# A minibinder interface on a Methylobacteriaceae nuclease

Target, a nuclease from Methylobacteriaceae (possibly one domain of it): MRIGCVLVLTGLTVPSGAGALDAPADVVAFAGAARHHIGERVTLDHCHLVYANEDEITCIGLSPQDADGTVRAAGKLLIRVAAAETRGRTRALAMCAGGGLGEDCEVSVSGEVFDASRSFGLGEAQLMGLREATICWPD

Starting minibinder, 63 residues: QIAKVYKFDKDEDFEEFSKYFSEEEVLLLKELEEKGYEAFIIVFYDKKGEIVEAIIIPGKKKR

The predicted pose of the binder on its target:
Amino acid sequence: MRIGCVLVLTGLTVPSGAGALDAPADVVAFAGAARHHIGERVTLDHCHLVYANEDEITCIGLSPQDADGTVRAAGKLLIRVAAAETRGRTRALAMCAGGGLGEDCEVSVSGEVFDASRSFGLGEAQLMGLREATICWPD
Amino acid sequence: QIAKVYKFDKDEDFEEFSKYFSEEEVLLLKELEEKGYEAFIIVFYDKKGEIVEAIIIPGKKKR
């Protein structure tokens, strides 16, 4: 149990709250709000794994098809799987590194939100991710 | 619709796909190059086979 009371400043009230109150249920809705949930563990649906290397897996969200049947990327998150997820990492590398939009690579992911930007020398909140992540595969 | 992954290698790759990136993706690609990281391009095609959109995926640090 953590004790995390934060005193209220004069004219400023900052409530201490449990995370995930407004966290969306899928990648499309979540990616734009991710920086507000750093440190929270979330579960996101409709994560399309489109690339993977030994360090991380790339997840995108896809917007609904428009009238022409076109689907567009609507979110991007880096997924760093937990060390125990060796099978999930291996499966993503074998099946999902080629960018296809197959249903076998549409997953749910759970993990702790973090800012991956500094891993690449970028400014804050430019590239968000989930760490210590687990993947729930569709089969 | 399909998506394909291309490794960003040279200015030729940038010219071929660059007009399909948002300004944010162009800035990301430029910063990854400056910091010495690989970058990959994911290109989205509509059902007619036309390019719709391209995004940047970071890769590993170059060695």

The binder's third strand runs along the target from the loop at Thr70 to Ala73, past Lys76 and Thr58, to an acidic turn at Glu54 and Asp55. On one side, target Leu78, Phe120, Leu122 and Leu127 form a hydrophobic patch near the binder's second helix. On the other, the binder's first two strands meet target Val50, Tyr51, Ile60 and the loop from Gly98 to Leu101.

All structures here are models, and the effects on binding are computed estimates that no experiment has tested. Each variant is built on the best design so far, called the parent, and compared with it.

## The N-terminus, the hydrophobic patch and target Lys76

The first variant combines Gln1Leu and Phe40Val. Binder Gln1 lies against target Thr70 and Val71 and hydrogen bonds to the Val71 backbone, while Phe40 rests on target Tyr51. The pair is predicted to be neutral, and the parent stays. Leu1 moves to target Leu62 and Leu101, and Val40 still reaches Tyr51, so new nonpolar contact may offset what is lost.

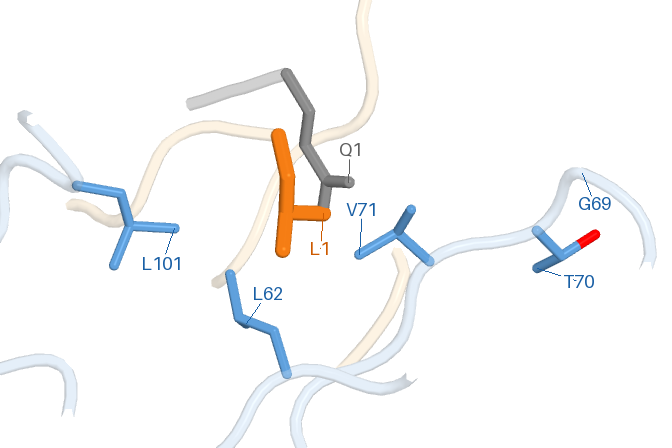
Gln1Leu near target Leu62, Thr70, Val71 and Leu101, with the old side chain gray, the new one orange and target residues blue. These views use one predicted model apiece and draw its polar contacts as dashes; the text counts only contacts that most of the models share.

Pro58Tyr replaces a proline nestled among target Leu78, Phe120 and Leu127. This variant underperforms in silico. The tyrosine trades Leu78 for target Leu122, and the salt bridge from binder Glu25 to target Lys76 disappears. The patch seems to fit a compact ring better.

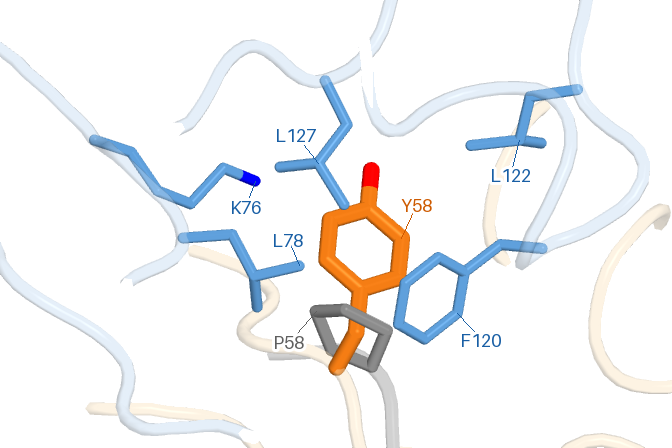
Pro58Tyr with target Leu78, Phe120, Leu122 and Leu127.

Glu25Lys reverses the charge of the helix residue that pairs with target Lys76. Predicted binding is weaker. Lys25 finds no lasting partner, probably because an attraction has given way to like charges.

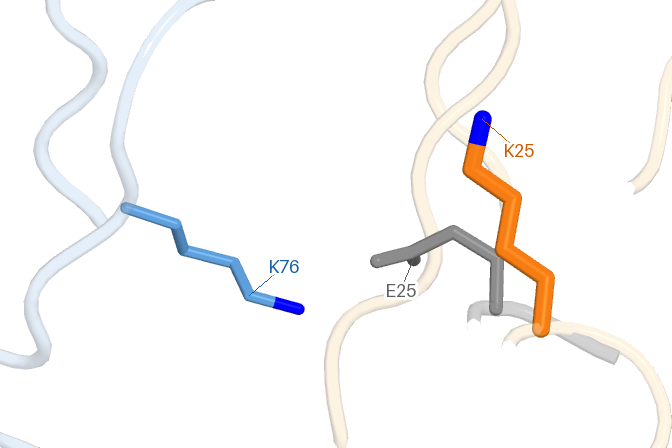
Glu25Lys beside target Lys76.

Next, Pro58Tyr on the hydrophobic patch is joined by Lys60Tyr, which replaces a lysine that touches target Asn53 and forms a salt bridge with Glu54. The variant comes out far behind in the prediction. Tyr60 hydrogen bonds to target Glu56 and touches Phe120, but the Glu54 and Lys76 salt bridges are gone, and Tyr58 again misses Leu78. Losing the positive charge likely compounds the cost of replacing the proline.

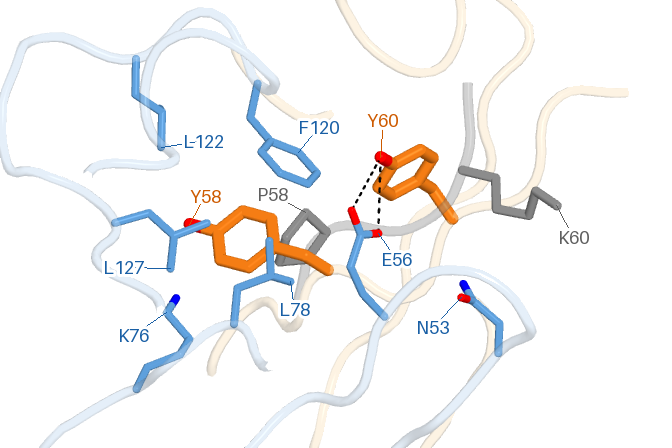
Pro58Tyr and Lys60Tyr among target Asn53, Glu56, Lys76, Leu78 and Phe120.

## Along the third strand and beside it

Glu53Leu alters a third-strand residue that hydrogen bonds to the backbone of target Ala73. The mutation is predicted to be deleterious. Leu53 leans on target Arg72 and Ala73 without that bond, and binder Gln1 loses its own bond to target Val71. This loop's exposed backbone appears to prefer a polar partner.

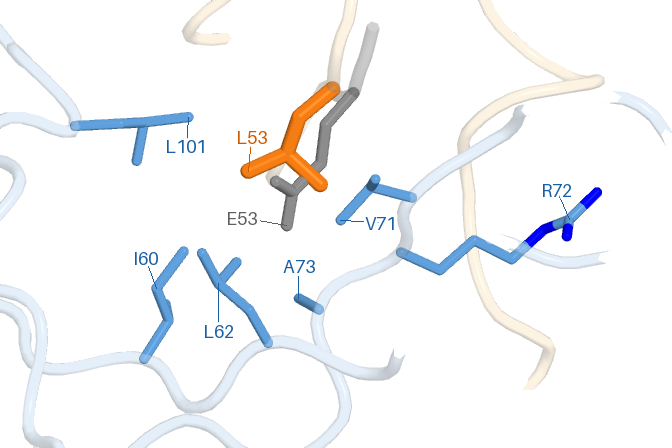
Glu53Leu near target Val71, Arg72 and Ala73, with the old binder laid onto the new pose.

Gln1Leu with Lys60Asn changes both ends of the interface, where Gln1 meets target Thr70 and Val71 and Lys60 pairs with target Glu54. The result is predicted to bind more weakly. Leu1 contacts target Leu62, Val71 and Leu101, while Asn60 only grazes target Asn53 and Asp55. Since Gln1Leu was earlier part of a neutral pair, the lost salt bridge is the likelier cause.

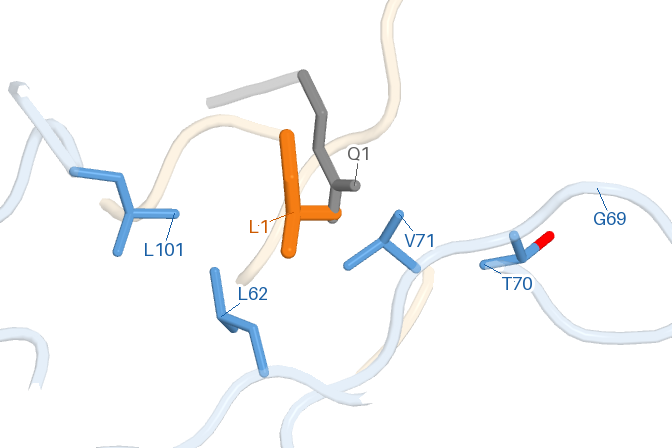
Gln1Leu with target Leu62, Val71 and Leu101.

Glu53Trp puts a large aromatic in place of the glutamate bonded to target Ala73. It comes out behind in the prediction. Trp53 touches target Ile60, Arg72 and Ala73 and bonds to the Val71 backbone instead, while binder Ile55 loses contact with Ala73. The added surface apparently fails to repay the disturbance around Ala73.

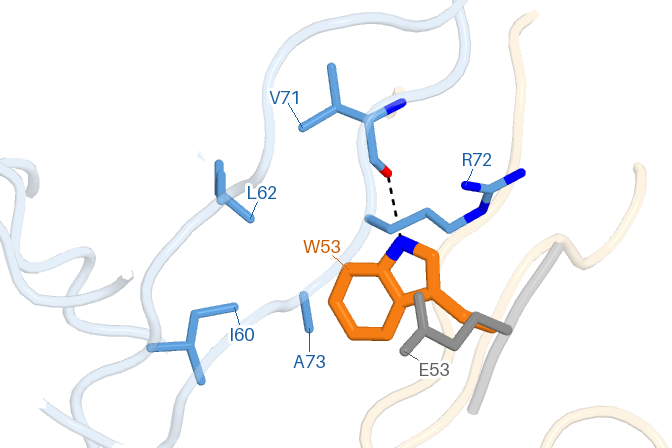
Glu53Trp among target Ile60, Val71, Arg72 and Ala73.

Ile57Val and Gly59Leu come together. Binder Ile57 sits on target Tyr51 and Thr58, and Gly59 just brushes target Asn53 and Phe120. Predicted binding is much weaker. Val57 keeps only Thr58, Leu59 takes over Tyr51, and binder Pro58 parts from target Leu78. Either reduced packing at 57 or new bulk at 59 could unsettle the strand.

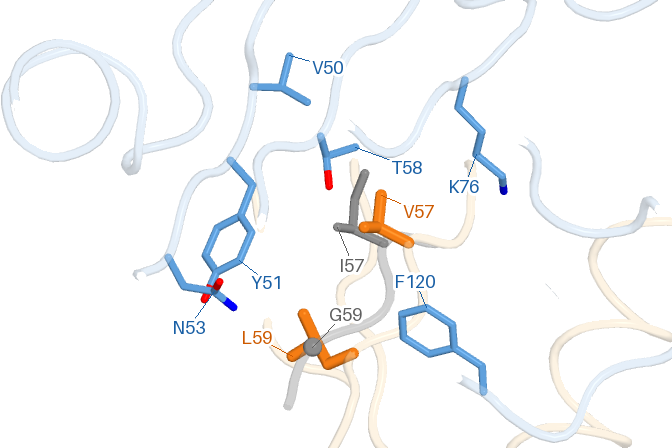
Ile57Val and Gly59Leu with target Tyr51, Asn53, Thr58 and Phe120.

Lys47Asn, in a binder loop with no stable target contact, accompanies Pro58Trp at the proline touching target Leu78, Phe120 and Leu127. The pair underperforms the parent in silico. Asn47 stays out of contact, and Trp58 keeps Phe120 and Leu127 but loses Leu78. The resemblance to tyrosine suggests that aromatics fit poorly here.

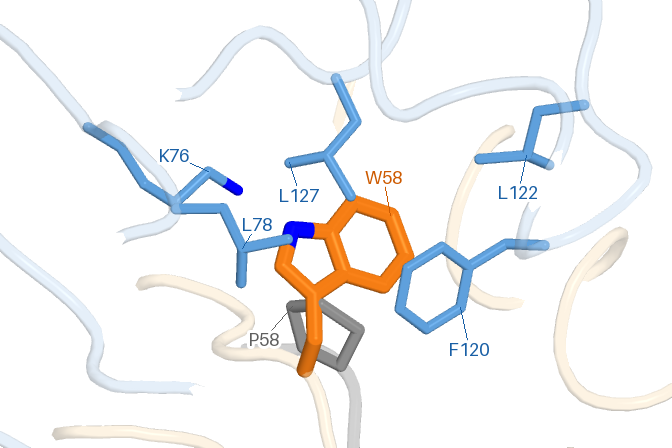
Pro58Trp against target Leu78, Phe120 and Leu127.

Lys35Arg changes a helix residue next to target Gly121, and Phe44Asn removes a second-strand ring that contacts target Ile60, Leu62, Ala73 and Leu101. Together they are predicted to be deleterious. Arg35 gains a hydrogen bond to the Gly121 backbone, but Asn44 hardly reaches target Val71 and Ala73. Lost hydrophobic contact is a plausible cause, though neither mutation is tried alone.

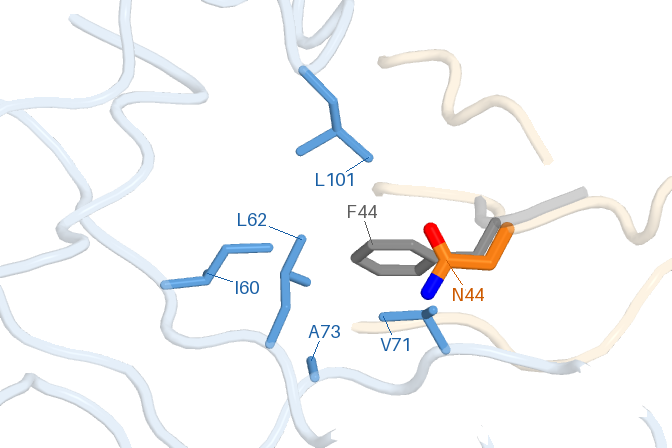
Phe44Asn with target Ile60, Leu62, Ala73 and Leu101.

## The acidic turn, Phe120 and the central strand contacts

Lys60Arg keeps the positive charge that sits by target Asn53 and pairs with Glu54. This variant is predicted to bind more tightly and becomes the parent. Arg60 retains those contacts and adds a salt bridge to target Asp55, probably because its broad guanidinium group can span neighboring carboxylates.

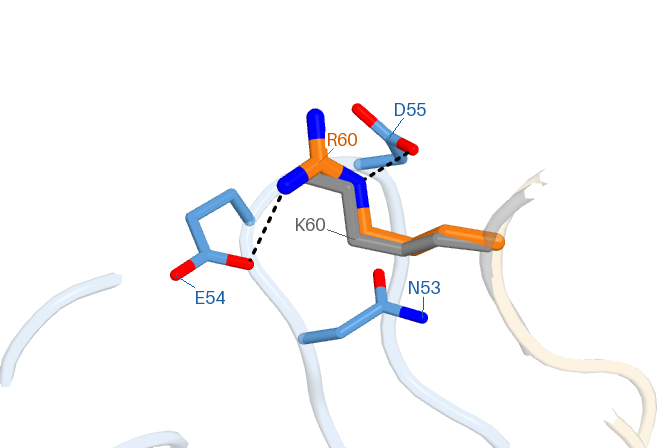
Lys60Arg beside target Asn53, Glu54 and Asp55.

Tyr37Glu replaces a second-strand tyrosine that lies on target Phe120 and hydrogen bonds to the Ser119 backbone. It underperforms by a wide margin in silico. Glu37 makes only glancing contact with either residue. A carboxylate can neither supply aromatic packing nor donate a hydrogen bond, which likely explains the drop.

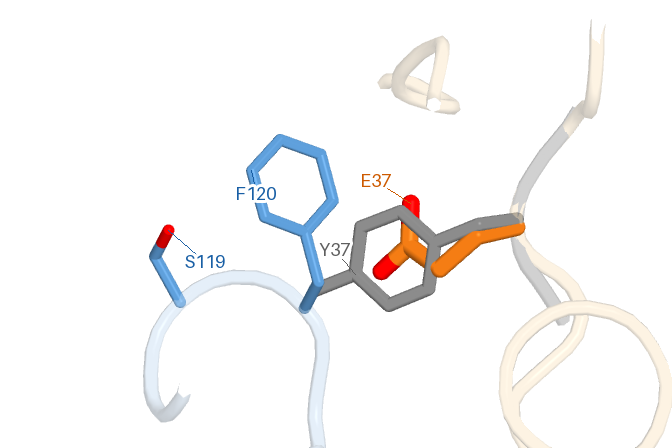
Tyr37Glu with target Ser119 and Phe120.

Ile56Asp places an acid on a residue whose backbone hydrogen bonds to target Lys76. The mutation is predicted to be strongly deleterious. Asp56 keeps that bond and even adds a salt bridge to Lys76, while binder Pro58 loses target Leu78. The contacts alone explain little, but aspartate's poor fit to strands and the cost of desolvating it may outweigh the new pairing.

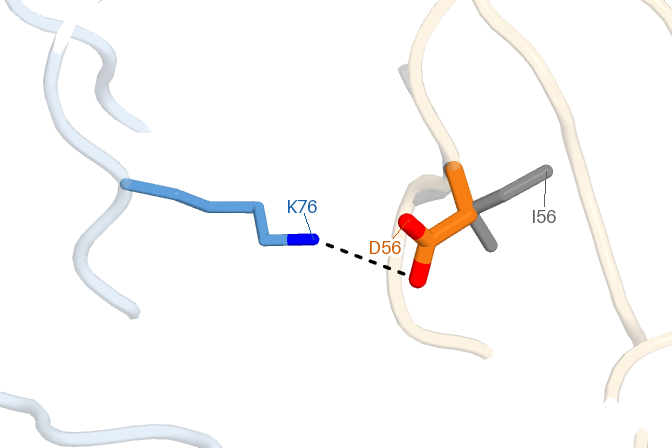
Ile56Asp beside target Lys76.

Ile57Gln makes the side chain over target Tyr51 and Thr58 polar. Predicted binding is far weaker. Gln57 retains both neighbors and hydrogen bonds to Thr58, yet binder Leu32, Ile55 and Pro58 lose target Phe120, Ala73 and Leu78, respectively. Isoleucine's full, branched shape may help seat the whole strand.

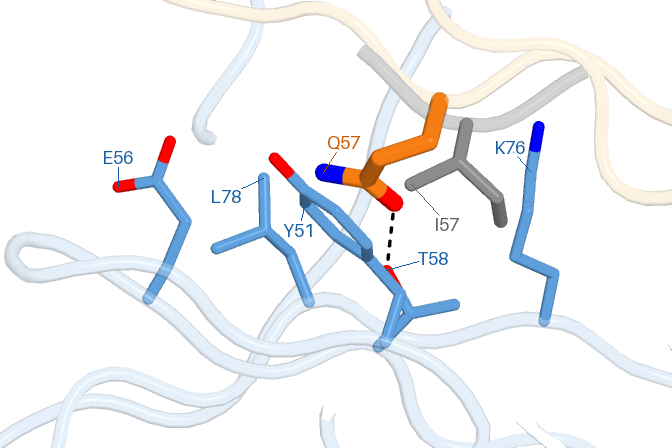
Ile57Gln among target Tyr51, Thr58 and Leu78.

Arg60Tyr exchanges the arginine bridging target Glu54 and Asp55 for a neutral ring. The variant falls far behind in the prediction. Tyr60 merely skims target Asn53 and Asp55 and forms no salt bridge, which supports a preference for positive charge here.

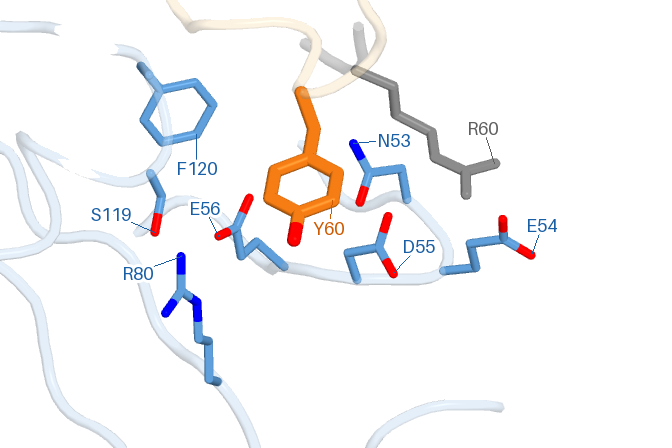
Arg60Tyr near target Asn53, Glu54, Asp55 and Glu56.

## The target's Gly98 and Ala73 loops

Ile42Asn changes a second-strand residue resting on target Val50. It outperforms the parent in silico and is carried forward with Arg60. Asn42 only lightly touches target Val50, Ile60 and Gly99, but binder Val5 gains contact with Gly99 and a backbone-to-backbone hydrogen bond with target Gly98. The benefit may be indirect, with the smaller side chain letting this target loop settle against the binder's first strand.

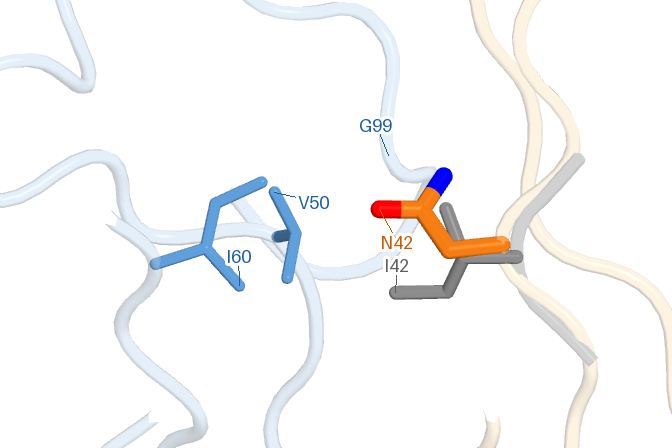
Ile42Asn with target Val50, Ile60 and Gly99.

Phe44Ile is combined with Glu53Gln. In the parent, Phe44 contacts target Ile60, Ala73 and Leu101, while Glu53 touches target Arg72 and Ala73 and bonds to the Ala73 backbone. The pair is predicted to be beneficial, and both mutations are kept. Ile44 touches only Ala73, Gln53 preserves the glutamate's contacts, and binder Gln1 regains target Thr70. These contacts do not clearly explain the gain, and neither mutation can be credited alone.

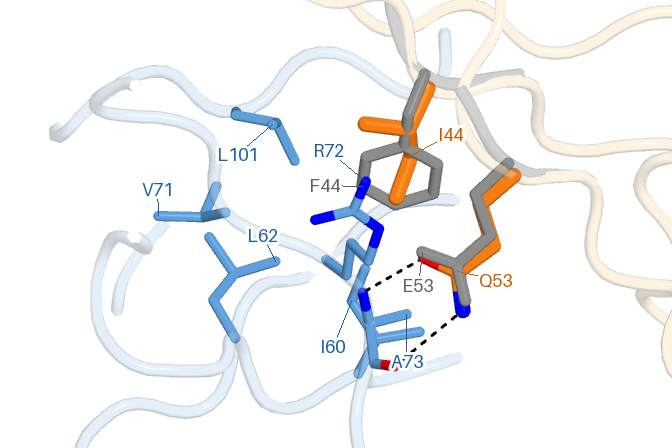
Phe44Ile and Glu53Gln among target Ile60, Arg72, Ala73 and Leu101.

## The whole interface

The best design overall carries Ile42Asn, Phe44Ile, Glu53Gln and Lys60Arg. Its interface is modeled with confidence, and it is predicted to bind much more tightly than the starting design.

Final sequence: QIAKVYKFDKDEDFEEFSKYFSEEEVLLLKELEEKGYEAFINVIYDKKGEIVQAIIIPGRKKR

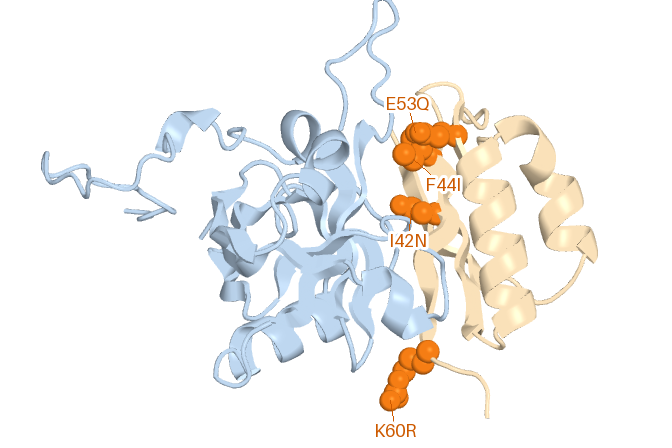
The final complex, with the target pale blue, the binder pale orange and side chains that differ from the start as orange spheres.

The predictions favor a binder whose third strand lies closely along the target, with isoleucines at 56 and 57 and a compact proline at 58 against target Leu78, Phe120 and Leu127. Binder Tyr37 supports this with a ring on Phe120 and a hydrogen bond to target Ser119. Complementary charges flank the strand: Glu25 faces target Lys76, and a cation at 60, preferably arginine, faces target Glu54 and Asp55.

Toward the target's loops, the models favor a polar residue at 53 that keeps the bond to target Ala73, and asparagine over isoleucine at 42. Position 44 probably suits a nonpolar side chain, though it need not be aromatic.

The predictions argue against aromatics at 58, uncharged residues at 60, lysine at 25, acids at 37 or 56, glutamine at 57 and bulky hydrophobes at 53. An added hydrogen bond or salt bridge tends not to pay off in the models when the surrounding packing loosens.